Shaping a minibinder for a YbaB/EbfC family protein

The target is a YbaB/EbfC family nucleoid-associated protein from Dactylosporangium: MDPDRIVEDALRQMRAVEDFQRRSAAMVGRGEALGGLVTAEARGDGGLSAITIDPRAMRSSSQEIGEATLAAARAAIEDLQQQTMAAMQEVVGGEVMDALTGKADPTKLMAEAEQKFRMSADDALAEIDKLRRQGGF

The starting binder is 63 residues long: SKEKIKLLEKVEKLFSQMPNLDFLAFIILPKSDDPSVKEIIEEAKWRNKTMQKILNEAAEVLD

A model of the two together, with the target as the first chain:
């Protein structure tokens, strides 16, 4: 195993998380209702960012326009969520995807993953200390 | 050496866990009360600091 490869792999994984965060903030979800006369945009960095109502929608009742606006907004949020999930799948494992899609409890998975991290960190630090003793420090 | 290879494997295993932890936190935070949010953020800060420490110390003993 090449030491430089291990460091490069760790840095690549950290950059992948940063890249996901940057891509997610730039994503735009889009939704439509009322035959395309009402549209909505949702942004990863700001929530609902636009509602556009075509003047031809004014033939509909105010209640119909309100319902269309809500439907377009929901569709925009769903589209954004699908884009985010696709990008996240490139970075995370199946357990996280199961938590994201409601197949697993994310709080339980977090507790288990945190304990595993602490054990692995202690393990690595113990190995470092072992090497220090062998190297005469 | 055998001990240096073992260290590299442990470092790789540790760092491979980080994306999942960060994204689990990302899923949980919007649903959390204020004390839980603070705790999750402090734990994330601790993990990042721990990773930096281990990377730096591993580089020292592998040199």
């Amino acid at each position: 195993m090449d030491p430089d490869r291990i460091v490069e792999d760790a840095l690549r994984q950290m950059r992948a998380v940063e890249d996901f965060q940057r891509r997610s903030a730039a994503m735009v979800g889009r939704g439509e209702a009322l035959g395309g006369l009402v549209t909505a945009e949702a942004r990863g960095d700001g929530g609902l960012s636009a509602i556009t109502i075509d003047p031809r929608a004014m033939r509909s009742s105010s209640q119909e326009i309100g319902e269309a606006t809500l439907a377009a907004a929901r569709a925009a949020i769903e589209d954004l969520q699908q884009q985010t999930m696709a990008a996240m799948q490139e970075v995370v494992g199946g357990e996280v995807m199961d938590a994201l899609t409601g197949k697993a409890d994310p709080t339980k998975l977090m507790a288990e993953a945190e304990q595993k991290f602490r054990m692995s960190a202690d393990d690595a630090l113990a190995e470092i200390d072992k090497l220090r003793r062998q190297g005469g420090f | 050496s055998k001990e240096k290879i073992k260290l590299l494997e442990k470092v790789e295993k540790l760092f491979s866990q980080m994306p999942n932890l960060d994204f689990l936190a990302f899923i949980i935070l919007p649903k959390s009360d204020d004390p839980s949010v603070k705790e999750i953020i402090e734990e994330a800060k601790w993990r990042n600091k721990t990773m930096q420490k281990i990377l730096n110390e591993a580089a020292e003993v592998l040199d």

The site is mostly helical, drawing on the target's N-terminal stretch, M1 to Q21, and a longer one from M88 to F137. It mixes nonpolar side chains with charged ones, and the binder lays two helices against it. The structures and outcomes described here are all computed predictions, with none measured in a lab. Each design makes one or more replacements in the binder and is compared with the running best, initially the starting sequence.

The first design is L21A, in the binder's first helix, where the leucine rests against target residues M110, A113, E114 and F117. It ranks far worse. The prediction yields no reliable placement for the binder, so there are no new contacts to inspect. Alanine keeps only a methyl group, probably too little to cover the patch that leucine fills.

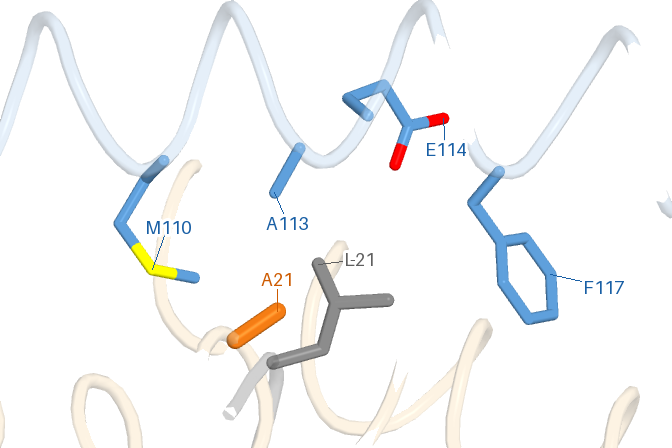
L21A is shown with the old side chain in gray, the new one in orange, and target M110, A113, E114 and F117 in blue. These views use one predicted model apiece and draw its polar contacts as dashes; the text goes by what most predictions agree on, which may be fewer bonds.

Further along that helix, I28T replaces an isoleucine that touches the target's P106 and M110. This too ranks far worse, and how the binder sits becomes uncertain. Threonine is branched like isoleucine, but it is smaller and carries a hydroxyl, likely a poor match for these nonpolar neighbors.

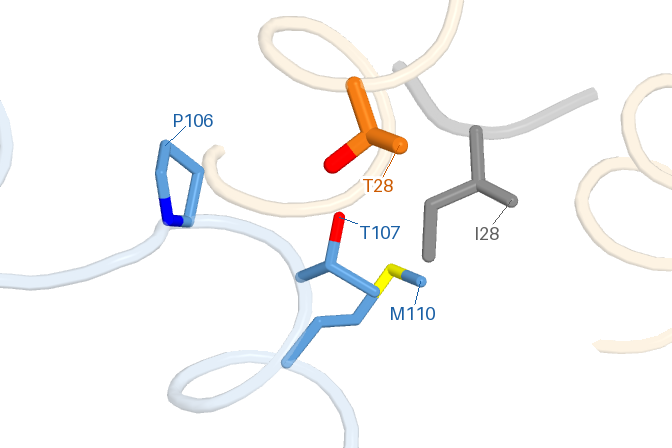
I28T appears beside target P106, T107 and M110.

In the second helix, A58E changes an alanine that only grazes target I128. The design ranks worse than the running best. No trustworthy arrangement of the complex emerges, but a plausible reason is that glutamate brings bulk and charge close to a hydrophobic surface.

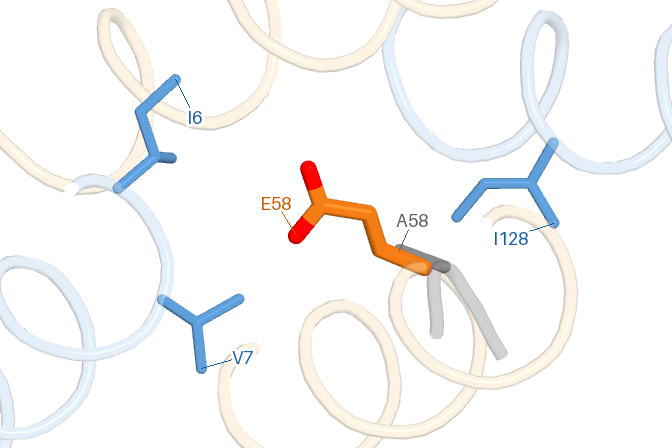
A58E is drawn with target I6, V7 and I128.

S16Q replaces a serine that is linked to target Q13 by a backbone hydrogen bond. The result ranks worse. The glutamine merely brushes Q13, and although binder Q17 gains packing against target F117, that may not make up for the missing bond.

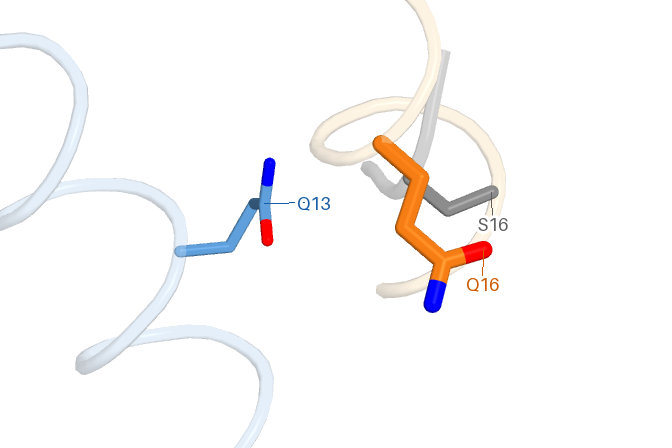
S16Q is shown next to target Q13.

Binder I27 nestles against the target's A99, L100 and P106, and I27N exchanges it for an amide of similar size. The design ranks far worse, with no dependable binding geometry. An amide gives up hydrogen bonds to water when it is buried, and these hydrocarbon side chains presumably offer nothing in return.

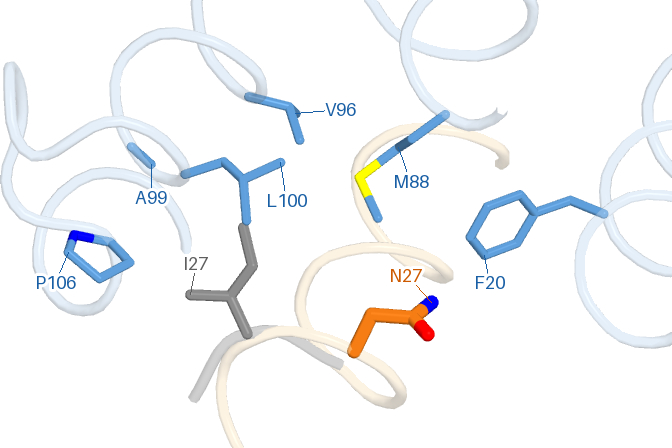
The I27N variant is laid onto the earlier design's pose, among target F20, M88, V96, A99, L100 and P106.

I28L+N48R pairs a replacement beside target P106 and M110 with one at an asparagine that has no consistent partner on the target. The combination ranks better and becomes the running best. L28 keeps the old contacts and adds target T107, while R48 lightly touches target M14. Binder P19 trades target V17 for A16 and V91, and binder F23 picks up V17. Leucine preserves the nonpolar character that threonine lacks, which may help, but neither replacement can be credited alone.

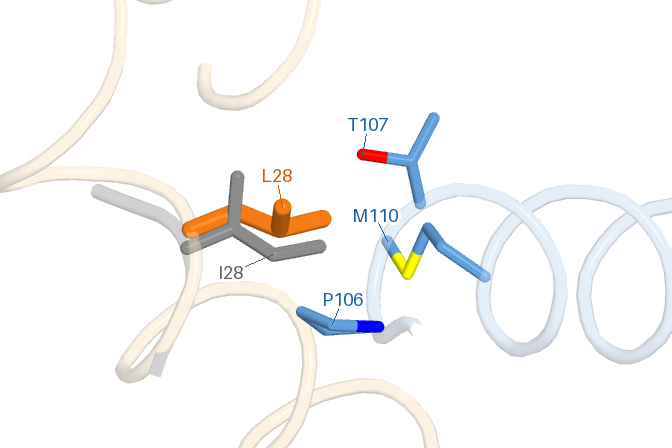
I28L is shown against target P106, T107 and M110.

F15K+L24N changes a phenylalanine lying on target A10 and M14, and a leucine lying among target V96, P106, L109 and M110. This design ranks far worse. The binder shifts on the target: K15 keeps A10 and forms a salt bridge with target D9, but N24 holds no lasting contact. The salt bridge from binder K10 to target D123 also goes, as does the hydrogen bond from binder Q17 to the backbone of target F117. Losing the leucine's packing is a likely cause, though the two effects cannot be separated here.

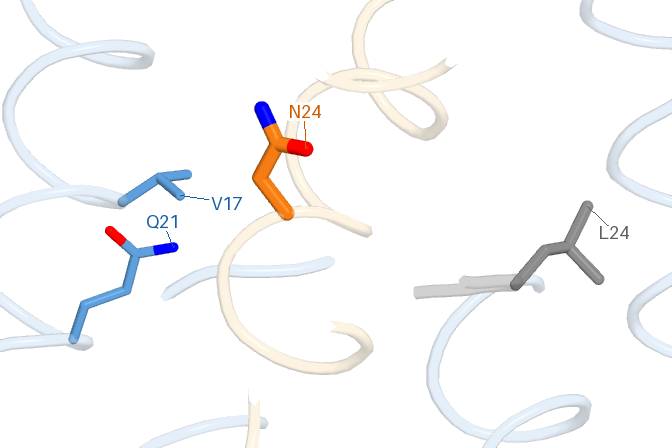
L24N is shown near target V17 and Q21, with the old binder laid onto the new pose.

I5L swaps one isomer for another at a position with no regular target contact. It ranks better, and is carried forward alongside I28L+N48R. The leucine finds no regular partner either, and binder D22 loses its contact with target V17, so the contacts do not explain the gain. One possibility is that leucine, which favors helices more than isoleucine does, steadies the start of the first helix.

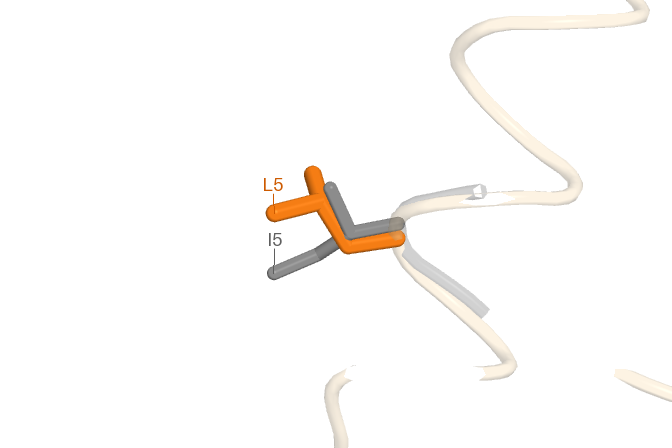
I5L is shown with no target residue close enough to draw.

Next door, K4L replaces a lysine that skims target L131. The outcome is a worse ranking. L4 makes no persistent contact, and binder V61 loses target I128, even as binder L8, E9 and F15 gain contacts with target P3, M1 and M14, respectively. A position that engages the target so little may be better served by a water-friendly side chain, though the contacts leave this open.

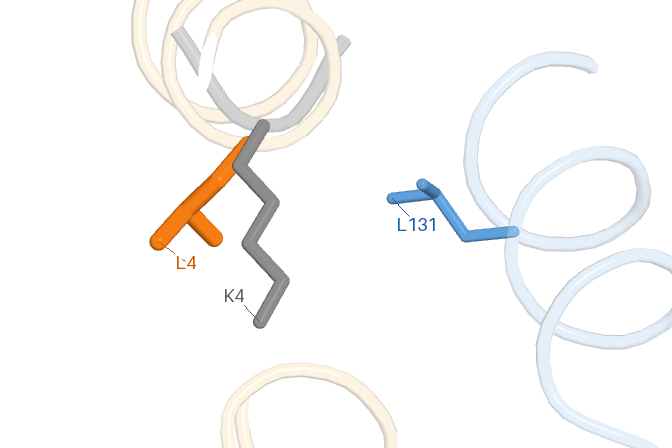
K4L appears with target L131.

F15A removes an aromatic ring from a residue that, in the running best, leans on target A10. The design ranks better, making it the new running best. Alanine still reaches A10, and binder L5, L8 and E12 now meet target M1, P3 and I6, respectively, while binder M51 loses target F117. The smaller side chain may let the first helix settle more closely against the target's N-terminal stretch.

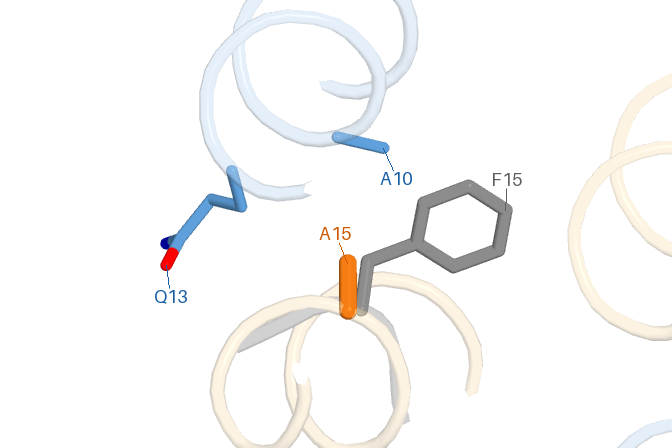
F15A is drawn beside target A10 and Q13.

R47Y+L55I alters the second helix. The arginine forms a salt bridge with target E114 and lies against F117, while the leucine touches target V7, A10 and L11. Together the replacements rank worse. Y47 stays in contact with both partners but cannot form the salt bridge, and I55 retains only L11. Binder E43 also loses its salt bridge with target R118. Fresh packing from binder I40, T50 and M51 apparently does not compensate, and either replacement could be responsible.

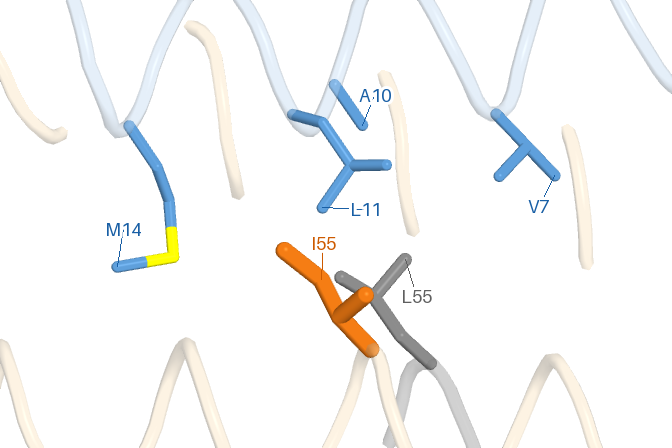
L55I is shown among target V7, A10, L11 and M14.

P19V replaces a proline within the first helix that now sits against target Q13 and A16. It ranks worse. Valine keeps both neighbors, and binder S16 and F23 gain contacts with them, but binder Q17 loses its hydrogen bond to the backbone of target F117. Proline often bends a helix, and such a bend may help this one follow the target's surface.

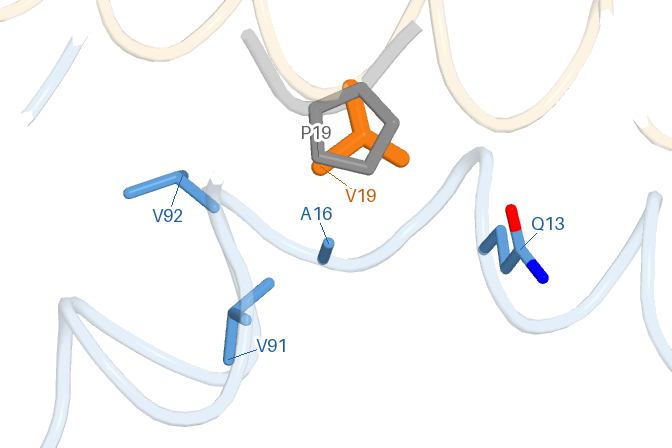
P19V appears with target Q13, A16, V91 and V92.

A25S adds a hydroxyl to an alanine in glancing contact with target M110. The serine version ranks worse. Its contacts are essentially the same and offer no explanation, although serine's weaker preference for helices could contribute.

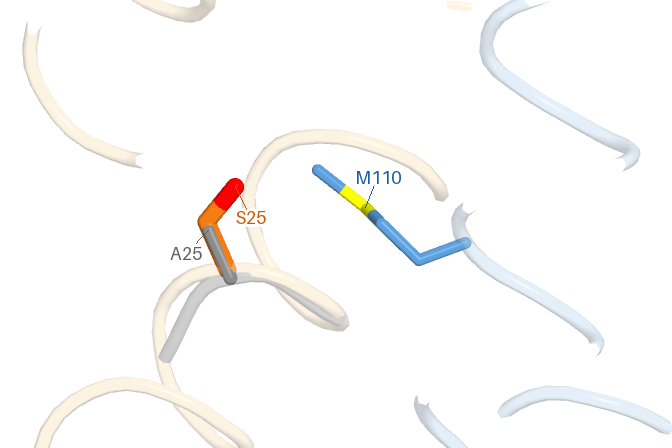
A25S is shown near target M110.

R47Y+T50I again replaces the arginine that pairs with target E114 and touches F117, this time along with a threonine at the fringe of target F117 and A121. This pair also ranks worse. Y47 lies against target E114, F117 and R118, with a hydrogen bond to R118, and I50 rests on F117. However, the E114 salt bridge is gone, binder W46 loses target F117, and binder I54 loses target A124. Both designs containing R47Y give up that salt bridge, which suggests it matters, but neither isolates the replacement.

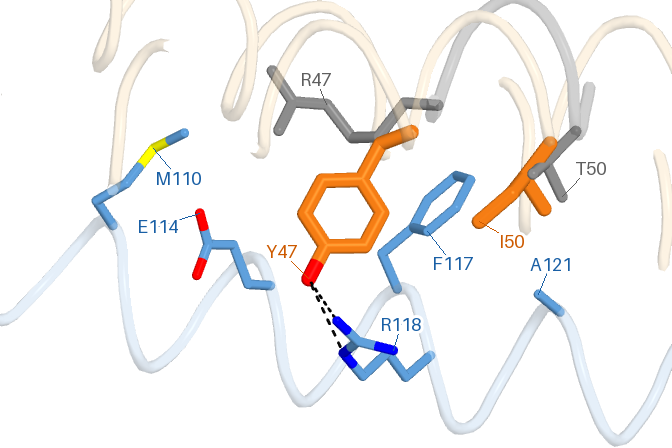
R47Y+T50I is drawn with target M110, E114, F117, R118 and A121.

Binder M18 spans target M14 and F117, and M18Q puts a polar side chain of similar length in its place. The design ranks far worse. Glutamine reaches the same residues, but binder Q17 loses both its packing and its backbone hydrogen bond with target F117, and binder I54 loses target A124. Reaching a surface is probably not enough when it means holding an amide between nonpolar groups.

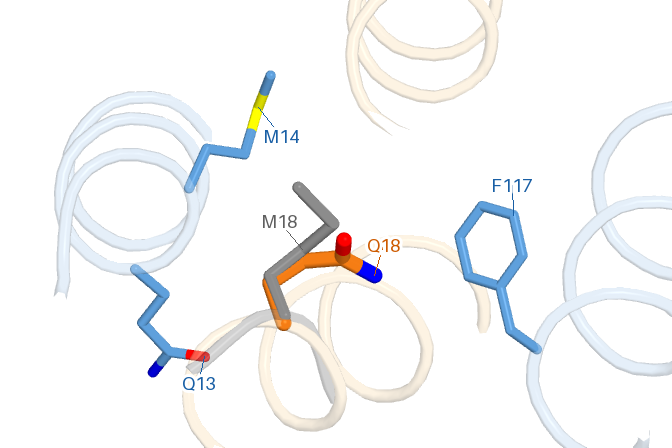
M18Q is shown beside target Q13, M14 and F117.

L24A shortens the leucine that contacts target V96, P106, L109 and M110. Against the running best, it ranks far worse. Alanine makes only faint contact with L109 and M110, and binder R48 loses a hydrogen bond to the backbone of target M14. Read alongside the design containing L24N, this suggests that the position needs both bulk and nonpolar character.

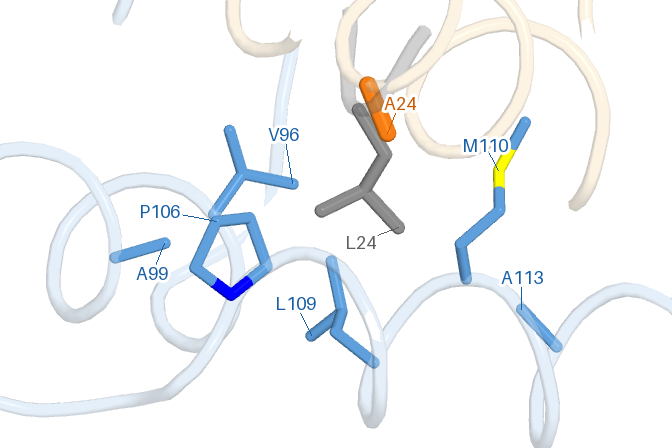
L24A appears among target V96, A99, P106, L109, M110 and A113.

The best design overall carries I5L+F15A+I28L+N48R. It ranks far better than the start, and its interface is predicted with confidence. Its sequence is: SKEKLKLLEKVEKLASQMPNLDFLAFILLPKSDDPSVKEIIEEAKWRRKTMQKILNEAAEVLD

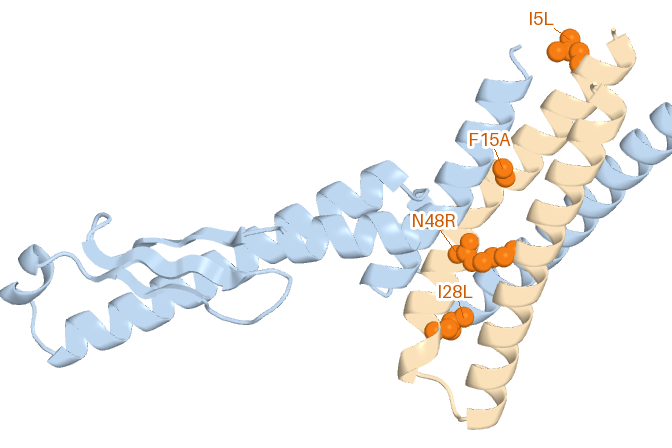
The whole final complex shows the target in pale blue and the binder in pale orange, with side chains that differ from the start as orange spheres.

Above all, the predictions favor sizable nonpolar side chains along the later part of the binder's first helix. Binder M18 and L21 meet the region around target F117, while binder L24, I27 and L28 cover the patch formed by target V96, L100, P106 and M110. Every design with a small or polar residue at one of these positions ranks far worse. Binder F23 extends this face toward target F20 and M88, though no replacement tests it.

Elsewhere, the predictions favor restraint. Alanine is preferred to phenylalanine at binder position 15, to serine at 25 and to glutamate at 58. Binder S16, P19 and K4 each fare better than the alternative tried, and leucine is preferred to isoleucine at position 5.

On the second helix, the evidence comes mostly from paired replacements and is less certain. It favors keeping binder R47 opposite target E114 and binder L55 against target V7, A10 and L11, and it is compatible with binder R48 beside target M14. Modelled salt bridges from binder K10 to target D123, and from binder E57 and E60 to target R132, complete the picture without being tested directly. For stronger predicted binding, keep the hydrophobic face full, keep polar groups out of it, and be wary of trading a salt bridge for extra packing.